# Designing a minibinder for a Streptomyces DUF6968 domain-containing protein

Target sequence: MTGGSVVDIQLGEVIAHRDVVADRKDGSSFPVAVRLWAPRRDSDPAGDWVCPCRLDGLGESRVWMIHGIDAVQALQLAFVCLKGQLAAVAEEEGLTFTWLGESGLAPGDVLG

Starting binder: DKLSILFEKIRKIMKELGVSDELIEKILRQYEKLIKRRKNGFEKEDFIGNFFAIFYFTAKTNGYDDVDFGKFLKLLEKLFQ

In silico complex, binder last:
Amino acid sequence: MTGGSVVDIQLGEVIAHRDVVADRKDGSSFPVAVRLWAPRRDSDPAGDWVCPCRLDGLGESRVWMIHGIDAVQALQLAFVCLKGQLAAVAEEEGLTFTWLGESGLAPGDVLG
Amino acid sequence: DKLSILFEKIRKIMKELGVSDELIEKILRQYEKLIKRRKNGFEKEDFIGNFFAIFYFTAKTNGYDDVDFGKFLKLLEKLFQ
Repeated sequence: MTGGSVVDIQLGEVIAHRDVVADRKDGSSFPVAVRLWAPRRDSDPAGDWVCPCRLDGLGESRVWMIHGIDAVQALQLAFVCLKGQLAAVAEEEGLTFTWLGESGLAPGDVLG
Repeated sequence: DKLSILFEKIRKIMKELGVSDELIEKILRQYEKLIKRRKNGFEKEDFIGNFFAIFYFTAKTNGYDDVDFGKFLKLLEKLFQ
């Protein structure tokens, strides 16, 4: 994905941000961050709503422009995207998470 | 058309991962509802994020907790490379 820092600057207001630590089974750890921006109308007049979201720390930084029929759906699907992406990688690599000193967390504990 | 070809490839991927035909069609219908209103089509990032989110959500709510979502995501991303 090449929609990195320039896209972030143009995405508007960050409405949610969380930093966590990903813990590997071998005892090593690395930072992971999720970020969401405010849902807004798509620039396409016939289009729906867009909620930009971002995941850092699991390889390449990933940004998604998540669409929904309205702002609620766009926001909901953006959270689902982030949680699902975390869950997929966590299962593949055997990761658990630490947040606010609580370790052994699953992706659902991190993003609900 | 291009969407039909893409959906056929995605059906094959989901079948490989053990998803039932009934659930596959439900997922595809949900995604189709999102894109029917768009005149511009879809960008790679939009498709990957939105389709994965719909697939993950729908599979989880229908009891498919053991689907290899990581493999699905990798195969989905490869469709656009």

All structures and binding outcomes here come from prediction, and none has been measured.

## Step 1: Arg37His/Ala53Leu

The binder's loop residue Arg37 forms a salt bridge with target Asp48, while Ala53 in helix 3 rests against target Val80 and Cys81. What does Arg37His/Ala53Leu do?

Result: Computed binding goes down, and no reliable bound structure emerges. Either swap could be responsible. The starting design remains the running best.

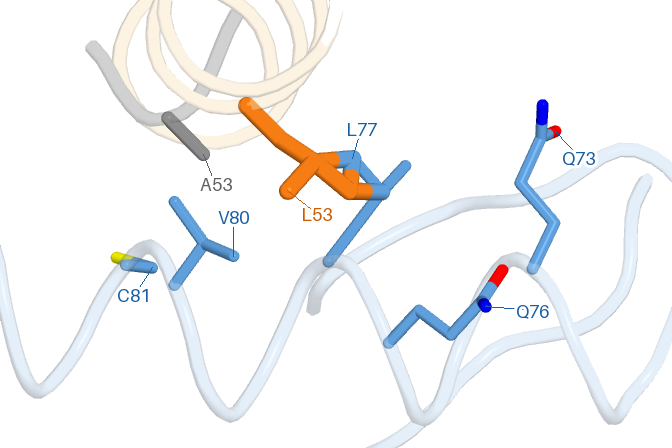
Ala53Leu near target Leu77, Val80 and Cys81, with the old side chain gray, the new one orange and target residues blue. These views use one predicted model apiece and draw its polar contacts as dashes; the text counts only contacts that most of the models share.

## Step 2: Arg37Lys

How does Arg37Lys fare, with another positive side chain replacing the arginine paired with target Asp48?

Result: Predicted binding holds about level, and the swap is not kept. Lysine only grazes target Ala46, Gly47 and Asp48, and binder Arg38 loses its salt bridge to target Asp42. These charge pairs appear dispensable here.

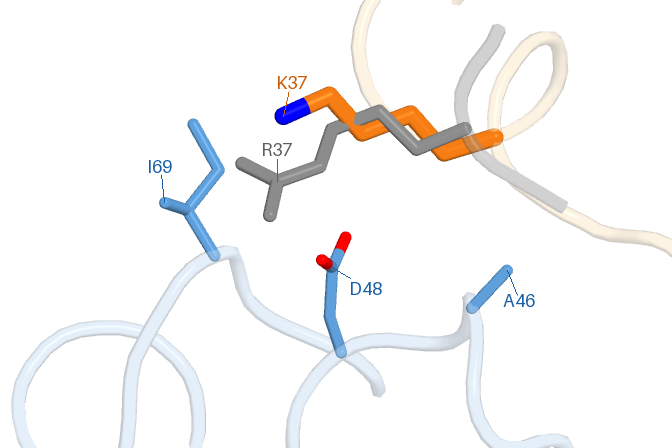
Arg37Lys beside target Ala46, Asp48 and Ile69.

## Step 3: Lys74Ile

Lys74, in the binder's helix 4, lies against target Glu92 and forms a salt bridge with it. What follows from Lys74Ile?

Result: Computed binding is essentially unchanged, so Lys74 stays. Isoleucine hardly reaches Glu92, suggesting that the bridge contributes little.

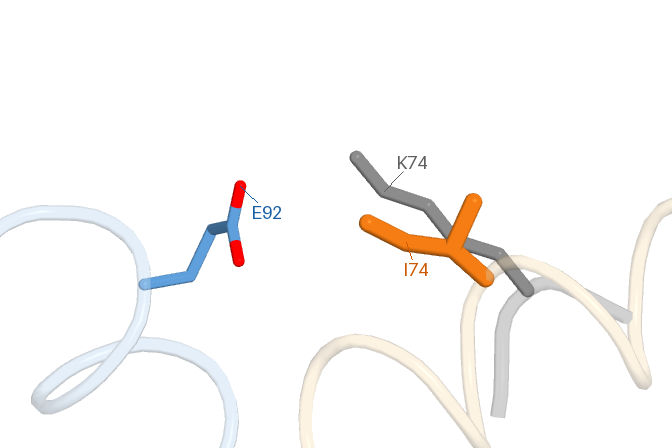
Lys74Ile beside target Glu92.

## Step 4: Ala53Leu

Binder Ala53 touches target Val80 and Cys81. What does Ala53Leu do alone?

Result: It is predicted to impair binding and is dropped. The binder finds no dependable placement, perhaps because leucine is too bulky this close to the target helix.

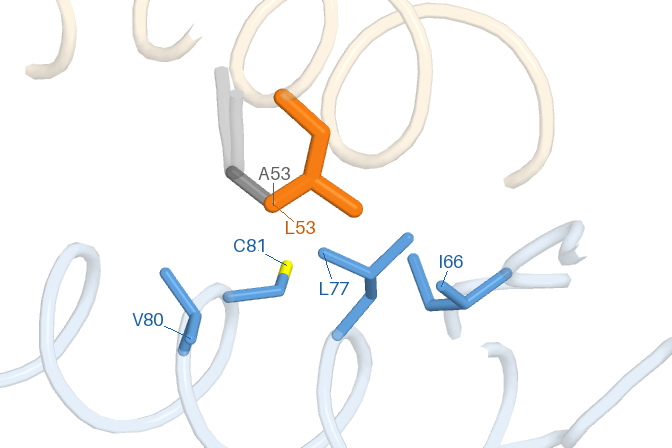
Ala53Leu among target Ile66, Leu77, Val80 and Cys81.

## Step 5: Gly70Thr

Gly70, in the binder's helix 4, only brushes target Ala88. How does Gly70Thr change things?

Result: Computed binding goes up sharply, giving a new running best. Threonine settles against target Ala88 and Glu91, plausibly filling space that glycine leaves empty.

Other contacts shift too. Binder Phe52 gains target Val80, Phe57 gains Leu77, and Lys74 bridges to Glu91. Meanwhile, binder Phe52, Ala53 and Tyr56 lose target Gln85, Cys81 and Gly84, respectively.

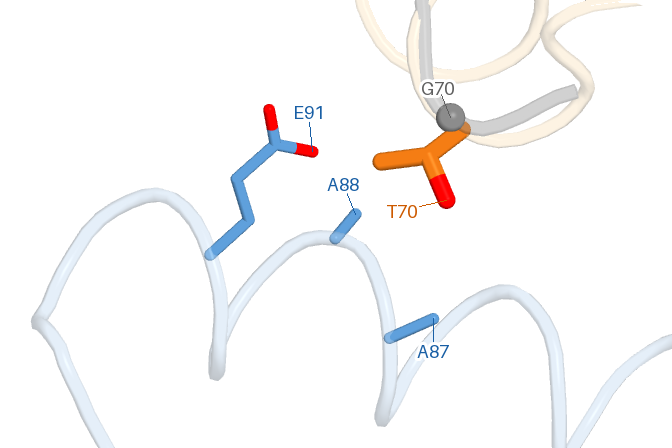
Gly70Thr near target Ala87, Ala88 and Glu91, with the old binder laid onto the new pose.

## Step 6: Leu34Phe

Leu34, in the binder's helix 2, lies against target His67 and Gly68. What is the effect of Leu34Phe?

Result: The design is predicted to bind worse, so Leu34 stays. Phenylalanine keeps His67 but loses Gly68; its rigid ring may fit this strand less closely than leucine does.

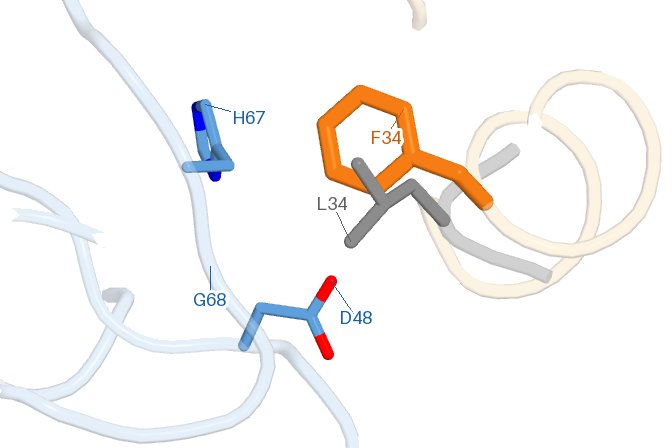
Leu34Phe near target Asp48, His67 and Gly68.

## Step 7: Phe42Pro

The binder's loop residue Phe42 leans on target His67. What happens with Phe42Pro?

Result: Computed binding goes down, and the swap is discarded. Proline makes no lasting target contact. Binder Asn50 loses its hydrogen bond to the target's Met65 backbone and Phe52 leaves Val80, although Phe57 gains Gln76. The aromatic ring probably helps seat the binder against His67.

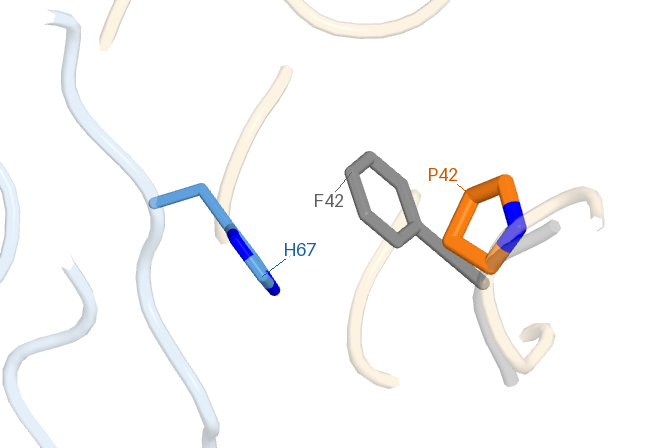
Phe42Pro beside target His67.

## Step 8: Glu45Tyr/Asp46Glu

In the binder's helix 3, Glu45 forms a salt bridge with target Arg62, while Asp46 touches target Met65 and hydrogen-bonds to its backbone. How does Glu45Tyr/Asp46Glu fare?

Result: The pair is predicted to impair binding and is set aside. Tyrosine lies against target Arg62 and Trp64, and Glu46 still touches Met65 but hydrogen-bonds to His67 instead. Binder Asn50 also loses its bond to the Met65 backbone. Weaker attachment to this strand may matter, but the swaps cannot be judged separately.

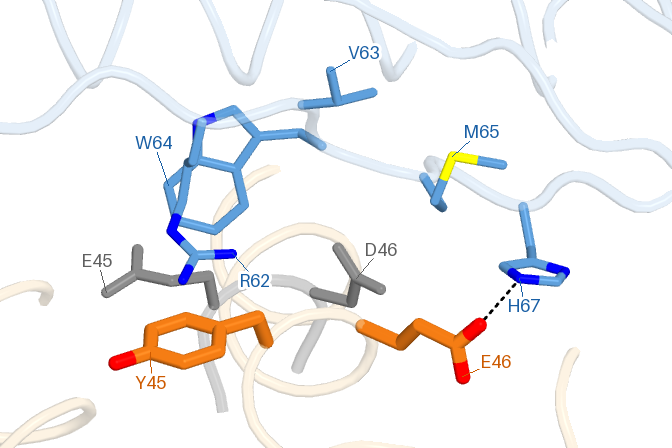
Glu45Tyr/Asp46Glu along target Arg62, Val63, Trp64, Met65 and His67.

## Step 9: Phe52Met

Phe52, in the binder's helix 3, covers target Val80 and Gly84. What does Phe52Met do?

Result: Computed binding goes down steeply, with no trustworthy bound arrangement, so Phe52 stays. Glycine leaves a shallow hollow on a helix, which a flat ring may fill better than flexible methionine.

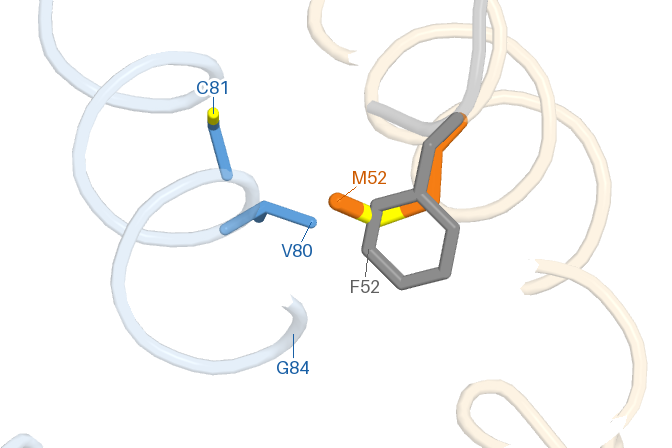
Phe52Met facing target Val80, Cys81 and Gly84.

## Step 10: Ala53Ile

In the running best, Ala53 sits against target Leu77 and Val80. What comes of Ala53Ile?

Result: This design is predicted to bind far worse and is rejected. As with leucine, no convincing complex forms, which suggests there is room here for only a small side chain.

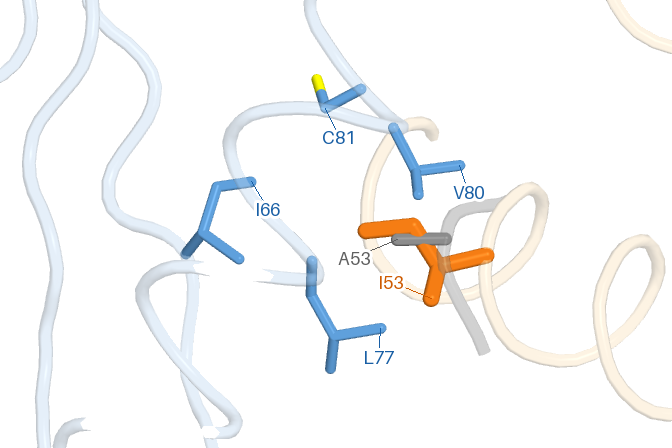
Ala53Ile among target Ile66, Leu77, Val80 and Cys81.

## Step 11: Lys74Met

Binder Lys74 now touches target Ala88 and pairs with Glu91. How does Lys74Met compare?

Result: There is no clear change in computed binding, and the running best stands. Methionine rests against target Glu92 instead. Again, the positive charge seems unnecessary.

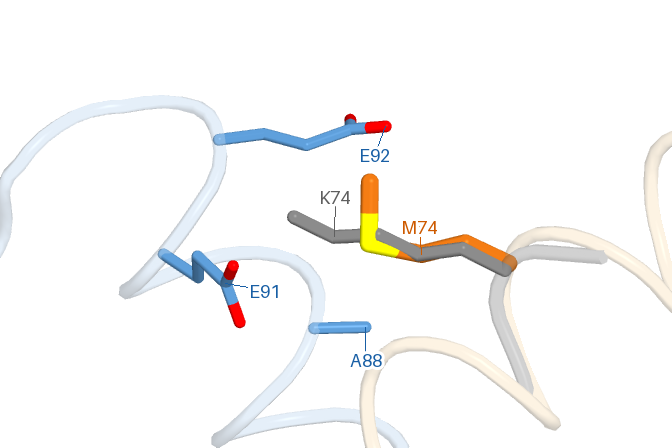
Lys74Met near target Ala88, Glu91 and Glu92.

## Step 12: Phe42Asn

What happens when Phe42Asn puts a small polar side chain in place of the ring touching target His67?

Result: The swap is predicted to impair binding and is not adopted. Asparagine has no persistent target contact. Binder Arg37 gains target Ile69, but Arg38 loses its bridge to Asp42, Asn50 its bond to Met65, and Phe57 its contact with Leu77. Since proline also falls short, the missing ring is the likely cause.

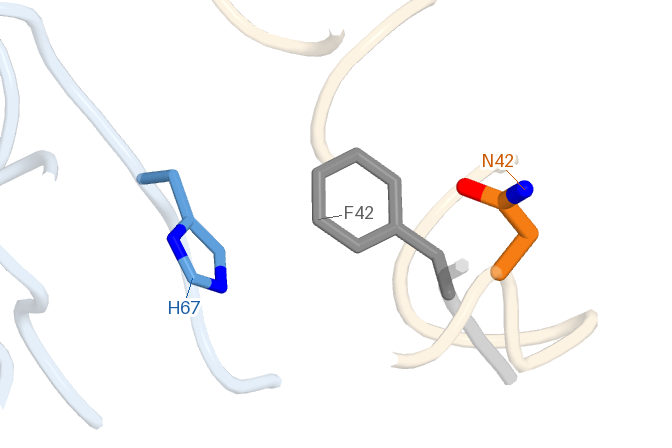
Phe42Asn beside target His67.

## Step 13: Tyr56Val

Tyr56, in the binder's helix 3, contacts target Val80. What is the outcome of Tyr56Val?

Result: It is predicted to improve binding and joins Gly70Thr in the running best. Valine keeps the Val80 contact, while binder Phe52 and Ala53 gain target Cys81 and Phe52 leaves Val80. The smaller side chain may let the helices settle together more comfortably.

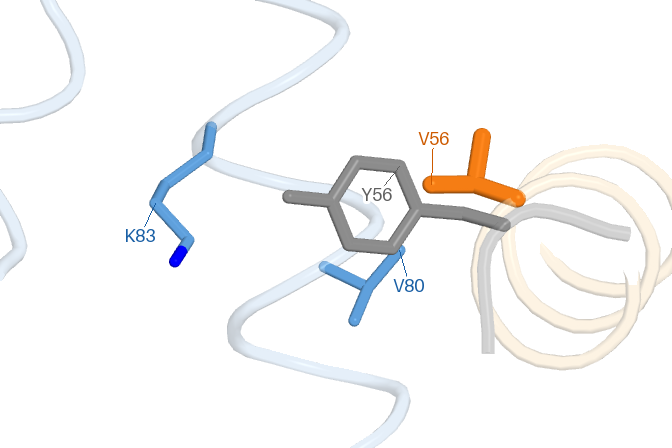
Tyr56Val near target Val80 and Lys83.

## Step 14: Leu73Arg

Leu73, in the binder's helix 4, rests on target Gln85. What does Leu73Arg do?

Result: Computed binding goes down by a wide margin, so Leu73 stays. Arginine touches and hydrogen-bonds to Gln85, but brings its positive charge close to target Arg62. Repulsion probably outweighs the new bond. Binder Asn50 also loses its bond to target Met65, and Phe52 leaves Cys81.

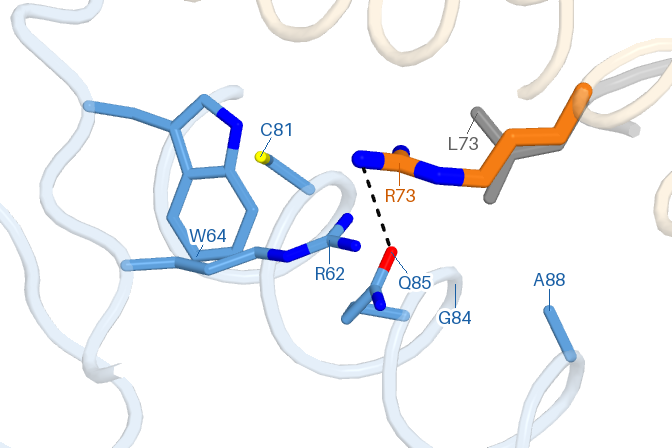
Leu73Arg near target Arg62, Trp64, Gly84 and Gln85.

## Step 15: Ile27Ser/Asn50Gln

Ile27, in the binder's helix 2, has no regular target contact. Asn50, in helix 3, touches target Ile66 and hydrogen-bonds to the backbone of Met65 and His67. How does Ile27Ser/Asn50Gln fare?

Result: The design is predicted to bind much worse, and neither swap is kept. Ser27 stays off the target, while Gln50 holds His67 but loses Met65 and Ile66. Glutamine may be too long for the strand, or serine may loosen the binder's own fold; this step cannot tell which.

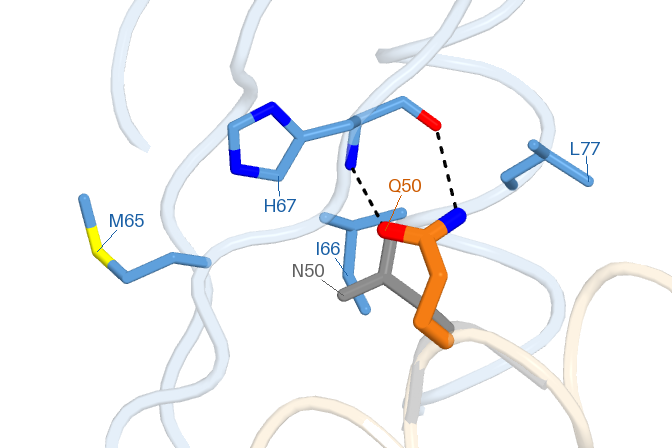
Asn50Gln near target Met65, Ile66, His67 and Leu77.

## Step 16: Asn50Tyr/Phe52Ile

Binder Asn50 grips the target strand from Met65 to His67, and Phe52 touches target Cys81 and Gly84. What follows from Asn50Tyr/Phe52Ile?

Result: A large drop in computed binding rules out the pair, and no credible complex is found. Losing either the compact amide or the flat ring could be responsible.

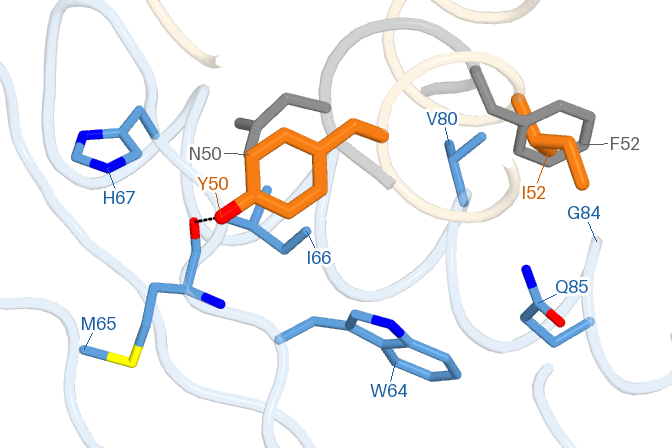
Asn50Tyr/Phe52Ile near target Met65, Ile66, His67, Val80 and Gly84.

## Step 17: Glu45Arg

In the running best, Glu45 only skims target Val63 and Trp64. What does the charge reversal Glu45Arg do?

Result: Predicted binding stays about the same, and Glu45 is retained. Arginine lies against Trp64, while binder Asn50 loses its bond to target Met65. Position 45 seems to tolerate either charge.

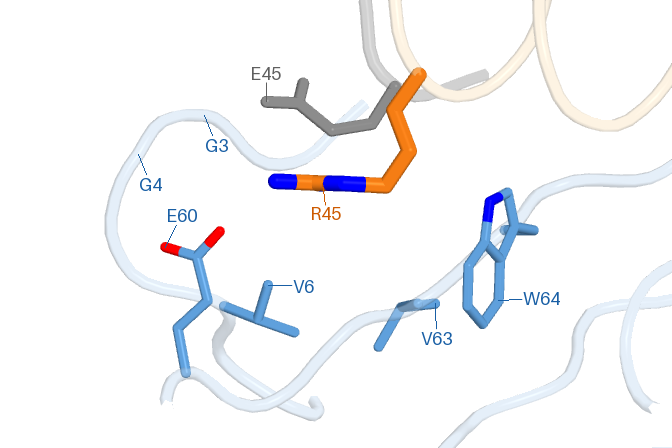
Glu45Arg near target Glu60, Val63 and Trp64.

## Step 18: Asp21Glu/Lys74Ile

Asp21, in the binder's helix 2, makes no sustained target contact, and Lys74 now only grazes target Ala88, Glu91 and Glu92. How does Asp21Glu/Lys74Ile fare?

Result: Computed binding goes up, and both swaps enter the running best. Glu21 stays off the target, while Ile74 fits against Ala88, Glu91 and Glu92. Binder Thr70 shifts from target Ala88 to Ala87, Leu73 gains Gly84, Phe52 regains Val80, and Ala53 leaves Cys81.

Closer packing may explain the gain. However, Lys74Ile alone makes no clear difference in the starting design, and Asp21Glu is never tested alone, so neither can take the credit.

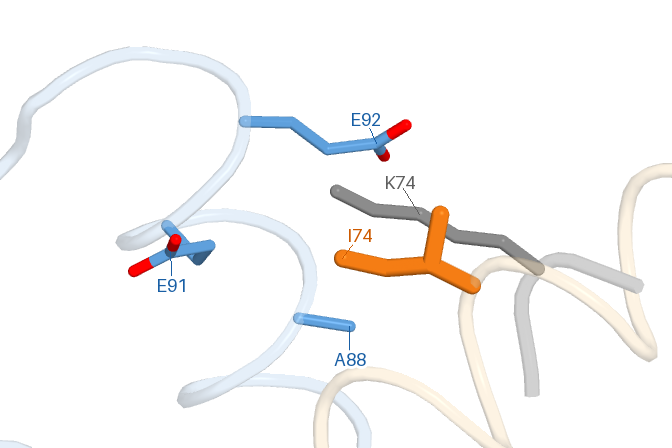
Lys74Ile near target Ala88, Glu91 and Glu92.

## What this target wants from a binder

The best design overall carries Asp21Glu/Tyr56Val/Gly70Thr/Lys74Ile. It is predicted to bind far better than the start, with a confidently modelled interface.

Final binder: DKLSILFEKIRKIMKELGVSEELIEKILRQYEKLIKRRKNGFEKEDFIGNFFAIFVFTAKTNGYDDVDFTKFLILLEKLFQ

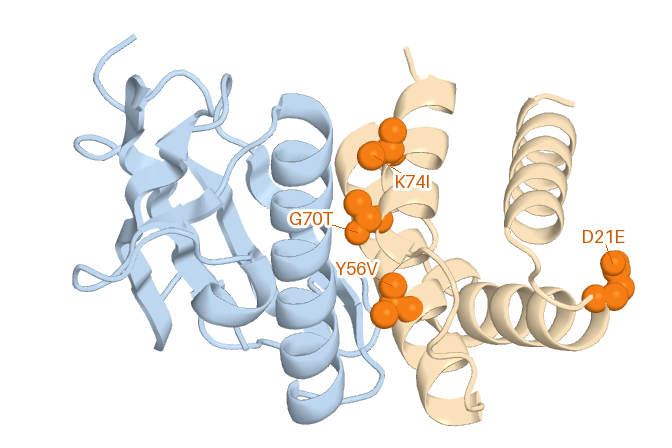
The whole final complex, with the target pale blue, the binder pale orange and the side chains that differ from the start as orange spheres.

Along the target helix from Leu77 to Glu92, the predictions favor closely fitted, uncharged side chains. On the binder, that means aromatic Phe52 over target Val80, Cys81 and Gly84, small Ala53, and compact Val56. Threonine in place of Gly70 gives the largest predicted gain, with Leu73 and Ile74 continuing that contact surface.

Along the target strand from Met65 to Gly68, the predictions favor keeping binder Leu34 and aromatic Phe42 against His67. The short polar side chains of Asp46 and Asn50 hydrogen-bond to the target backbone and look worth preserving, though they are only changed alongside other residues. Individual salt bridges from binder positions 37, 45 and 74 appear to matter less.

The predictions argue against added bulk at binder position 53, a ring at 34, removing the rings at 42 or 52, and a positive charge at 73 beside target Arg62.